# Tuning an antibody against CspD

The target is CspD, a bacterial cold shock-like protein.

Target sequence: MQTGKVKWFNNAKGFGFIIADEGPDEDLFAHYSAIQTDGYKSLKAGQLVKFETTPGPKGVHAVNIVPL

The binder is an antibody Fv, numbered sequentially along each chain.

Starting design: VH: EVQLVESGGGLVQPGGSLRLSCAASGYTLSNYLMHWVRQAPGKGLEWVGMITPGSGGTRFNPNFKDRFTISADTSKNTAYLQMNSLRAEDTAVYYCATIIEIEILEVYWGQGTLVTVSS VL: DIQMTQSPSSLSASVGDRVTITCKSSQSLDVDEDEFSVLAWYQQKPGKAPKLLIYWTDYLQSGVPSRFSGSGSGTDFTLTISSLQPEDFATYYCQQEYNFAWTFGQGTKVEIK

Computed backbone of the complex, before any changes:
Amino acid sequence: MQTGKVKWFNNAKGFGFIIADEGPDEDLFAHYSAIQTDGYKSLKAGQLVKFETTPGPKGVHAVNIVPL
Amino acid sequence: EVQLVESGGGLVQPGGSLRLSCAASGYTLSNYLMHWVRQAPGKGLEWVGMITPGSGGTRFNPNFKDRFTISADTSKNTAYLQMNSLRAEDTAVYYCATIIEIEILEVYWGQGTLVTVSS
Amino acid sequence: DIQMTQSPSSLSASVGDRVTITCKSSQSLDVDEDEFSVLAWYQQKPGKAPKLLIYWTDYLQSGVPSRFSGSGSGTDFTLTISSLQPEDFATYYCQQEYNFAWTFGQGTKVEIK
Repeated sequence: MQTGKVKWFNNAKGFGFIIADEGPDEDLFAHYSAIQTDGYKSLKAGQLVKFETTPGPKGVHAVNIVPL
Repeated sequence: EVQLVESGGGLVQPGGSLRLSCAASGYTLSNYLMHWVRQAPGKGLEWVGMITPGSGGTRFNPNFKDRFTISADTSKNTAYLQMNSLRAEDTAVYYCATIIEIEILEVYWGQGTLVTVSS
Repeated sequence: DIQMTQSPSSLSASVGDRVTITCKSSQSLDVDEDEFSVLAWYQQKPGKAPKLLIYWTDYLQSGVPSRFSGSGSGTDFTLTISSLQPEDFATYYCQQEYNFAWTFGQGTKVEIK
């Protein structure tokens, strides 16, 4: 599991981007279906998260996302 | 393997009530949203509403919010659709569905349960 | 509320035909600087639950044949089947997601000619 921060998250559309604390300097796509807490998907900019990465249609995706 | 199984459908008279269950297995219900969708015979898909099972938050198609409620029992990994004041037009197959991205995005559906509202 | 209108409601086609189905949203599905819309296409056969074909406008679901493609933006979206096969006779639905609410088009039935 990696750590990082939410860059931004559009709660109306249910997606946004995460920046990893370490590794390549690229935005990681995050869809609400990849967030594992309570089913509540209210992420906001600066929120600390743990996650894993996988290749996907929007570039590298963050998955198994756990808000810290 | 993720599975969703609806149950509790059957014949009910107009004005009656019915509670449908959606039993989830292969994942933790409280981690992901659960949707209810219905389909009247020969008709299209109609979204009923959703729940965030851990917090209990819900959203509804405005056509249903005064007659239907959605709940979950996370200890049983099961979501529920409570339908009250049923009408003939509520006759439909009712599905539960969830959307989960792990390696790829998947939308999982149950097989559906039939509700018939008839005198 | 967002309404989704599919066209046509039904069509008859032969194996090998190119089929195009459109879906129009009552409001633009693009917001802010986002270049894509949360729009999906489903296939449904009688007695079965819907099957996801395409999500996020144009991304093909794993295991779905490449003859299926999606396109569109704003209010206008298209599902194309480049060469219709016998297993493609089914009903197709577009679906939009906004504020976690799902809105389906009314469906398009594709029948054998």

The target site spans strands bearing Trp8, Phe15, Phe29, His31 and His61, a short helix from Tyr32 to Ala34, and loops carrying Lys13, Tyr40, Lys41 and Lys58.

All structures and outcomes here are computed predictions, untested by experiment. Each mutant is made from and compared with the baseline, the best design so far.

## Mutant 1

Problem: True or false: changing heavy glutamate 101 to glutamine and heavy leucine 105 to histidine is predicted to improve binding.

Solution: False, the mutant is predicted to underperform. The third heavy loop loses a negative charge and exchanges a hydrophobic side chain for a polar ring. Neither design can be placed reliably on the target, so contacts offer no explanation. The start remains the baseline.

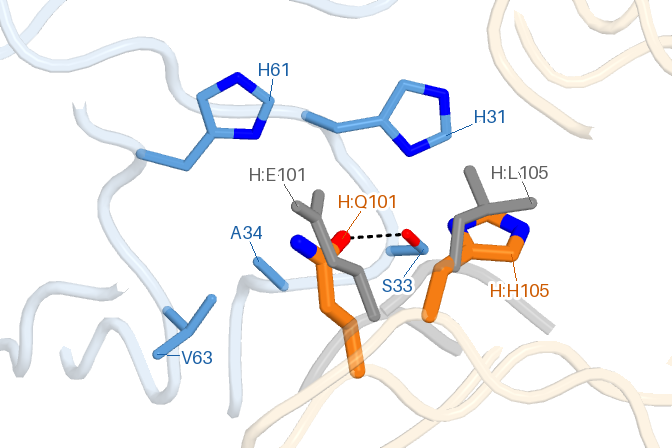
Heavy glutamate 101 to glutamine and leucine 105 to histidine, with old side chains gray, new ones orange, and target His31, Ser33 and His61 blue. Each close-up shows one of several predicted models, with close polar atoms joined by dashes; the description keeps to bonds found in a majority of the models.

## Mutant 2

Problem: Will heavy leucine 33 to aspartate and heavy glutamate 101 to leucine let the modelled binder engage more strongly?

Solution: No, less strongly, by prediction. A negative charge effectively moves from the third heavy loop to the first, but the binding geometry remains uncertain. Both substitutions are dropped.

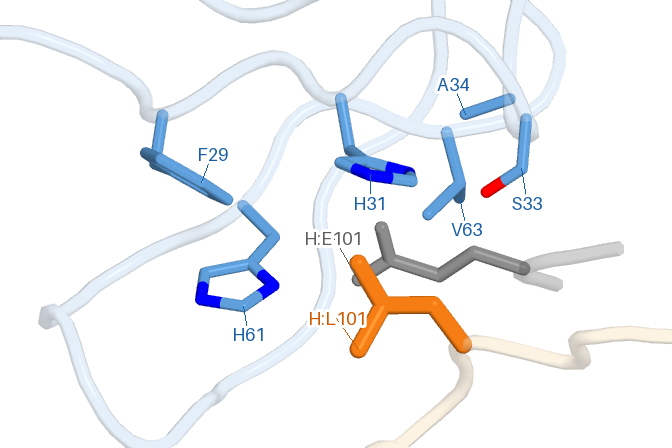
Heavy glutamate 101 to leucine, with target Ser33, His61 and Val63.

## Mutant 3

Problem: Would you call light glutamate 97 to leucine a gain or a loss for predicted binding?

Solution: Seemingly a loss. An acid in the third light loop becomes hydrophobic, but without a dependable complex the cause stays open. The baseline stands.

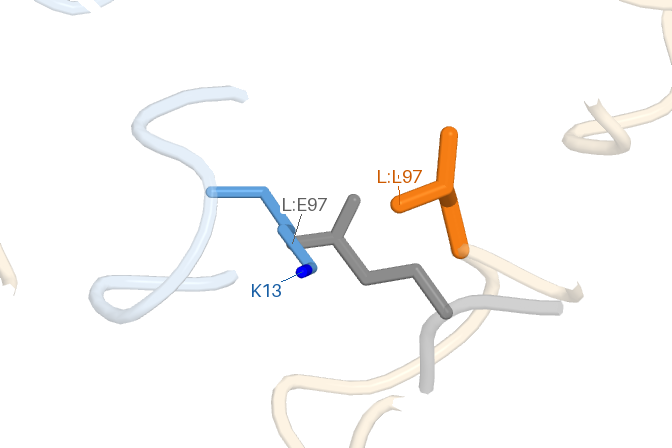
Light glutamate 97 to leucine, with target Lys13 and the old binder laid onto the new pose.

## Mutant 4

Problem: True or false: heavy glutamate 101 to leucine with light phenylalanine 100 to leucine would outperform the baseline in predicted binding.

Solution: False, it would underperform. A charge and an aromatic ring disappear together, and the placement is again too uncertain to interpret. Neither substitution is kept.

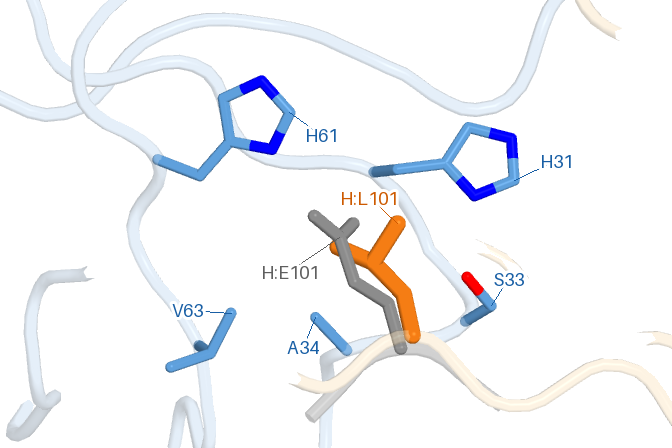
Heavy glutamate 101 to leucine, with target Ala34, His61 and Val63.

## Mutant 5

Problem: Will heavy asparagine 31 to arginine and light tryptophan 56 to phenylalanine strengthen predicted binding?

Solution: Yes, stronger binding is predicted. The antibody now takes a well-defined position. Light Phe56 rests against target Phe29, His31 and Lys58, plausibly suiting this largely aromatic patch. Heavy Arg31 hydrogen-bonds to target Lys41 through its own backbone, so its charge has no evident role. Neither substitution can be credited alone, and both enter the baseline.

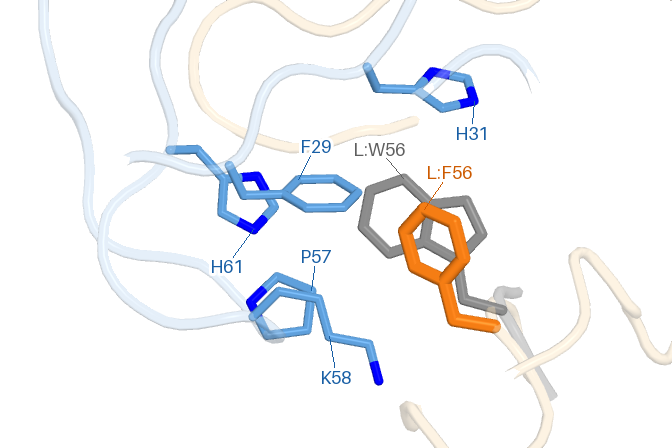
Light tryptophan 56 to phenylalanine, with target Phe29, His31 and Lys58.

## Mutant 6

Problem: In your view, is heavy leucine 33 to tyrosine with light glutamate 97 to aspartate a predicted gain or loss?

Solution: Seemingly a gain. Heavy Tyr33 keeps leucine's contacts with target Tyr32 and Lys41, reaches target Tyr40, and hydrogen-bonds to the Lys41 backbone. A ring tipped with a hydroxyl can supply both packing and bonding. Heavy Glu101 also gains contacts with target Ser33 and His61.

These additions may outweigh the losses: the shorter light Asp97 gives up a hydrogen bond to target Tyr32, and light Phe36 and Phe56 leave target Lys58. Both substitutions carry forward.

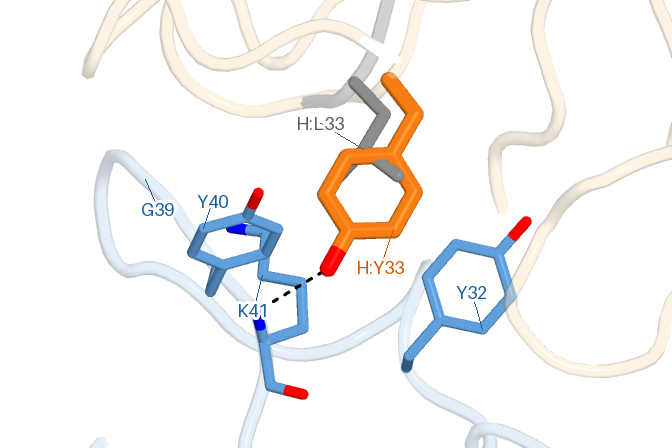
Heavy leucine 33 to tyrosine, with target Tyr32, Tyr40 and Lys41.

## Mutant 7

Problem: True or false: light phenylalanine 36 to isoleucine would outperform the baseline in modelled binding.

Solution: True, it is predicted to outperform it. Light Ile36 retains the backbone hydrogen bond to target Lys13 and contact with target Phe15, but loses the ring's contacts with target Trp8 and Phe17. Reduced packing does not explain the improvement; perhaps the smaller side chain fits its loop more easily. The substitution is kept.

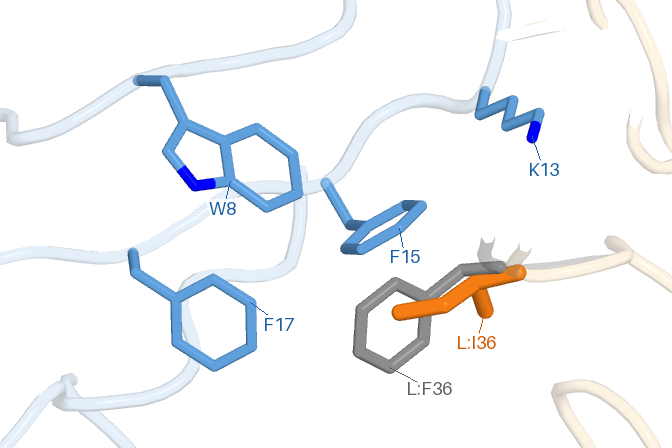
Light phenylalanine 36 to isoleucine, with target Trp8, Lys13, Phe15 and Phe17.

## Mutant 8

Problem: Will heavy glutamate 101 to methionine and light phenylalanine 100 to arginine let the modelled binder engage more strongly?

Solution: No, far less strongly, by prediction. Heavy Met101 still touches target Ala34 and Val63 but loses glutamate's packing and hydrogen bond with target His61. Light Arg100 stays against target Tyr32 and Tyr40 and adds hydrogen bonds, yet leaves target Gly14. New bonds may not repay the cost of partly burying a charge, though either substitution could be responsible. Both are dropped.

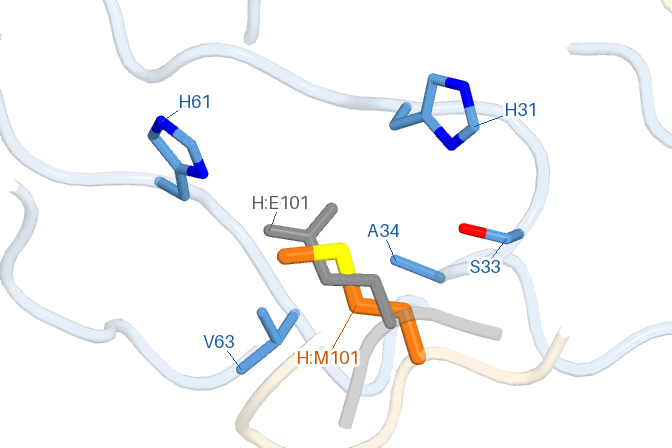
Heavy glutamate 101 to methionine, with target Ala34, His61 and Val63.

## Mutant 9

Problem: Would you judge light aspartate 34 to leucine with light phenylalanine 56 to glutamine a gain or a loss for predicted binding?

Solution: Seemingly a large loss. In the baseline, light Asp34 touches target Trp8, hydrogen-bonds to Asn10 and forms a salt bridge with Lys13, while light Phe56 meets target Phe15, Phe29 and His31. Leucine cannot make those polar links and glutamine has no ring, which may be why the mutant lacks a reliable placement. The baseline stands.

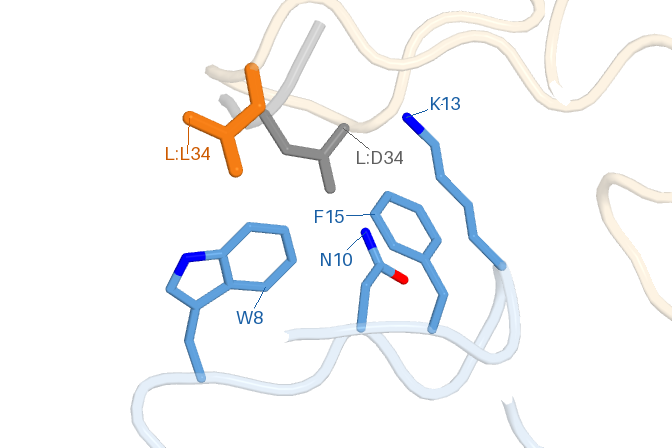
Light aspartate 34 to leucine, laid onto the earlier design's pose, with target Trp8, Asn10 and Lys13.

## Mutant 10

Problem: True or false: heavy glutamate 101 to leucine with light alanine 101 to arginine is expected to bind better than the baseline.

Solution: False, it is expected to underperform badly. Heavy Leu101 preserves backbone bonding to target Ser33 but, like methionine, loses target His61. Light position 101 has no lasting target contact before or after. The missing histidine interaction is a plausible cause, although the bulky arginine could act indirectly. Neither is kept.

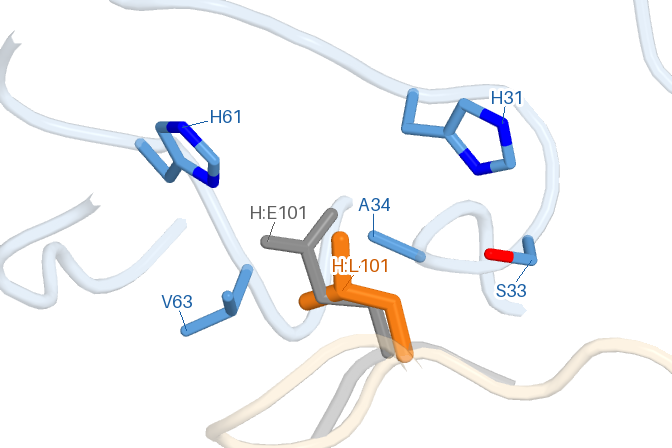
Heavy glutamate 101 to leucine, with target Ser33, Ala34 and His61.

## Mutant 11

Problem: Will heavy tyrosine 33 to leucine and light phenylalanine 56 to tryptophan strengthen predicted binding?

Solution: No, much weaker binding is predicted. Both restore starting residues. Heavy Leu33 loses target Tyr40 and the bond to the Lys41 backbone. Light Trp56 spreads onto target Pro57, Lys58 and His61 but leaves Phe15, while heavy Glu101 stops packing against target His61. The larger ring touches more without necessarily fitting better. Both are dropped.

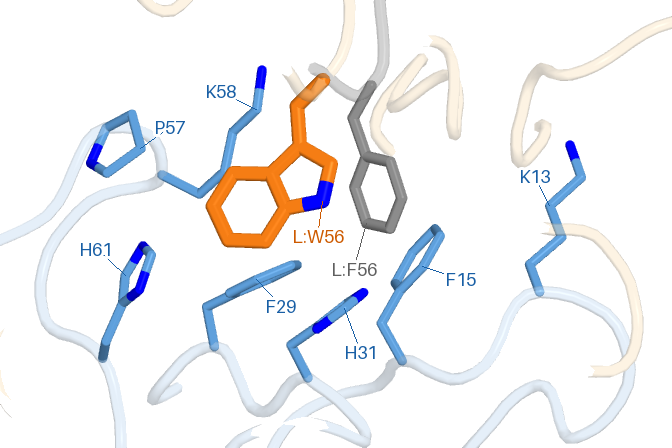
Light phenylalanine 56 to tryptophan, with target Phe15, Phe29, His31 and His61.

## Mutant 12

Problem: Is heavy glutamate 101 to aspartate with light tyrosine 98 to valine, in your view, a predicted gain or loss?

Solution: Seemingly a large loss. Heavy Asp101 keeps the charge and the hydrogen bond to target His61, but no longer packs against His61 or Val63. Light Val98 only grazes target Ala12, whereas tyrosine lies against Ala12 and Lys13. Reach probably matters at one or both positions. The baseline stands.

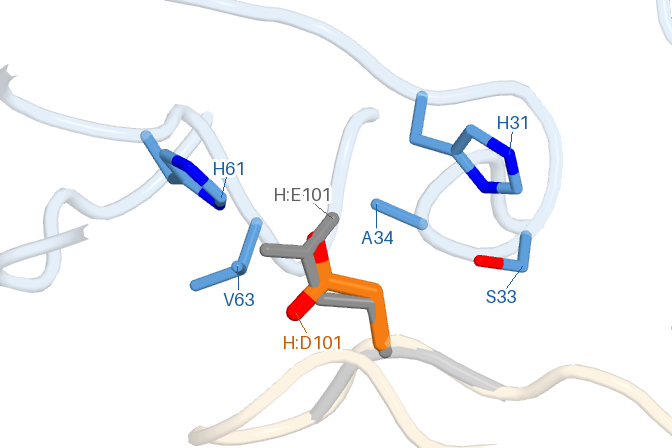
Heavy glutamate 101 to aspartate, with target Ser33, His61 and Val63.

## Mutant 13

Problem: True or false: heavy glycine 54 to valine would outperform the baseline in computed binding.

Solution: False, it would underperform. Heavy Gly54 only brushes target Gly39, and valine makes no persistent contact, so the interface explains little. The second heavy loop may need glycine's backbone freedom. Glycine stays.

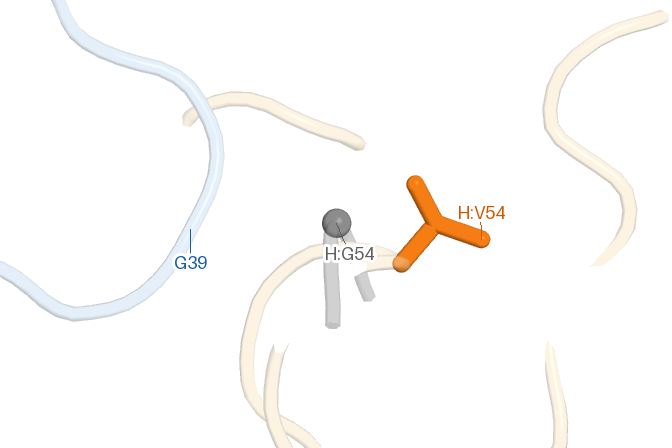
Heavy glycine 54 to valine, with target Gly39.

## Mutant 14

Problem: Will heavy tyrosine 33 to serine and light aspartate 30 to tyrosine let the modelled binder engage more strongly?

Solution: No, far less strongly, by prediction. Heavy Ser33 hardly reaches target Tyr32 and loses Tyr40 and Lys41, suggesting that a hydroxyl needs the ring to position it. Light position 30 only skims target Lys13 either way, but light Asp34 loses its bond to target Asn10, so both chains may contribute. Neither substitution is kept.

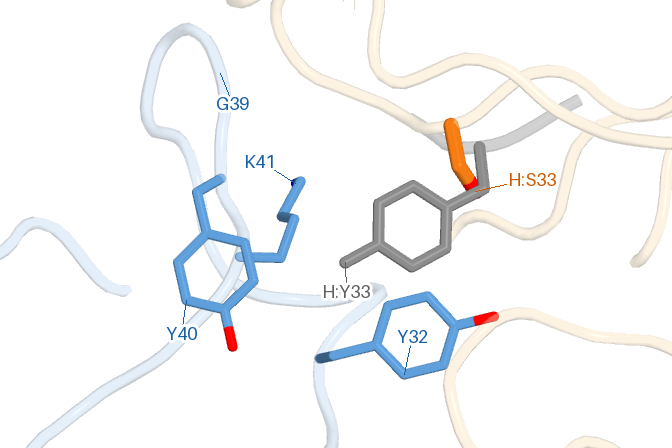
Heavy tyrosine 33 to serine, with target Tyr32, Tyr40 and Lys41.

## Mutant 15

Problem: Would you call heavy tyrosine 33 to phenylalanine with light aspartate 58 to leucine a gain or a loss for predicted binding?

Solution: Seemingly a large loss. Lacking the hydroxyl, heavy Phe33 still meets target Tyr32 and Lys41 but loses Tyr40 and the bond to the Lys41 backbone. Light Leu58 forfeits a salt bridge with target Lys58. Each substitution removes a polar link, and their costs cannot be separated. Both are dropped.

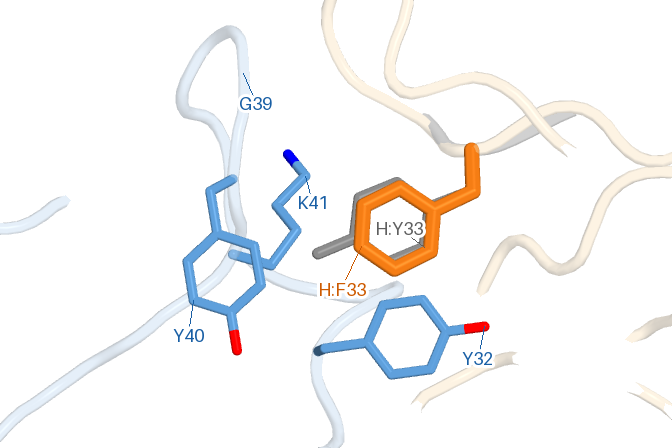
Heavy tyrosine 33 to phenylalanine, with target Tyr32, Tyr40 and Lys41.

## Mutant 16

Problem: True or false: light aspartate 32 to asparagine with light phenylalanine 56 to glycine is predicted to outperform the baseline.

Solution: False, it is predicted to fall far short. Neutral light Asn32 trades a salt bridge with target Lys13 and a hydrogen bond to target Asn10 for a backbone bond to target Asn11. Light Gly56 has no side chain to cover target Phe15, Phe29 and His31. The antibody shifts on the target, suggesting that the lost contacts help orient it. The baseline stands.

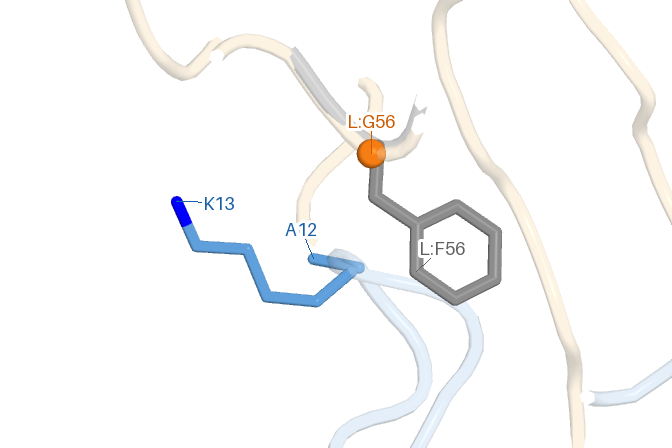
Light phenylalanine 56 to glycine, with target Ala12 and Lys13 and the old binder laid onto the new pose.

## Mutant 17

Problem: Will heavy isoleucine 99 to valine and heavy glutamate 103 to lysine strengthen predicted binding?

Solution: Yes, stronger binding is predicted. The smaller heavy Val99 keeps contact with target Ser33 and adds target Tyr32. Heavy position 103 bonds to target Thr54 through its own backbone, a link that survives the charge reversal. A closer fit against the helix or longer-range electrostatics could explain the gain. Both substitutions are kept.

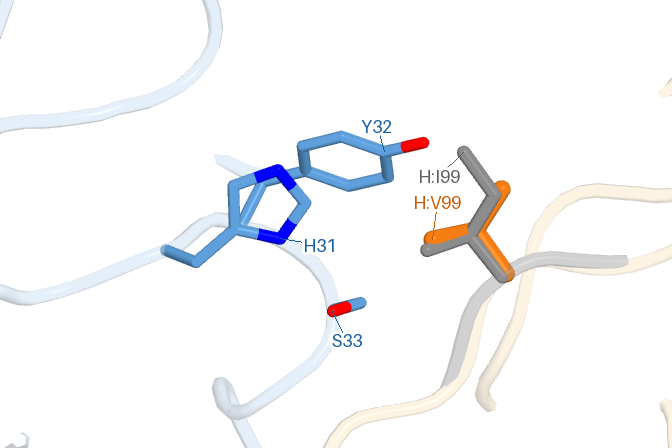
Heavy isoleucine 99 to valine, with target His31, Tyr32 and Ser33.

## The resulting design

Mutant 17 is the overall best, predicted to bind far better than the start. It carries heavy Arg31, Tyr33, Val99 and Lys103, and light Ile36, Phe56 and Asp97.

Final design: VH: EVQLVESGGGLVQPGGSLRLSCAASGYTLSRYYMHWVRQAPGKGLEWVGMITPGSGGTRFNPNFKDRFTISADTSKNTAYLQMNSLRAEDTAVYYCATVIEIKILEVYWGQGTLVTVSS VL: DIQMTQSPSSLSASVGDRVTITCKSSQSLDVDEDEISVLAWYQQKPGKAPKLLIYFTDYLQSGVPSRFSGSGSGTDFTLTISSLQPEDFATYYCQQDYNFAWTFGQGTKVEIK

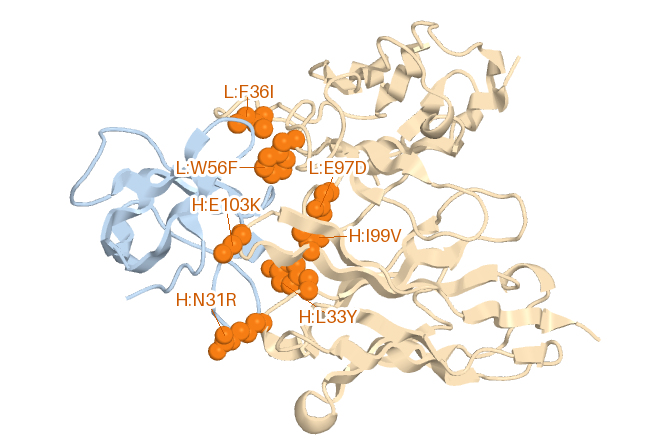
The final complex, with the target pale blue, the binder pale orange and side chains that differ from the start as orange spheres.

## What CspD wants from a binder

Most substitutions come in pairs, so these preferences are largely inferred. On the heavy chain, the predictions favor tyrosine at 33, packing against target Tyr32 and Tyr40 while bonding to the Lys41 backbone. They also favor glutamate at 101, long enough to both bond to and pack against target His61, and compact valine at 99 together with lysine at 103.

On the light chain, they favor aspartates at 32 and 34 facing target Lys13, and at 58 facing target Lys58. Phenylalanine at 56 suits the target's aromatic strands, isoleucine is preferred to phenylalanine at 36, and rings at 98 and 100 cover neighboring target loops.

The predictions disfavor neutralizing those acids, shortening heavy Glu101, replacing heavy Gly54 with valine, and exchanging the favored rings, even for residues that make more contacts.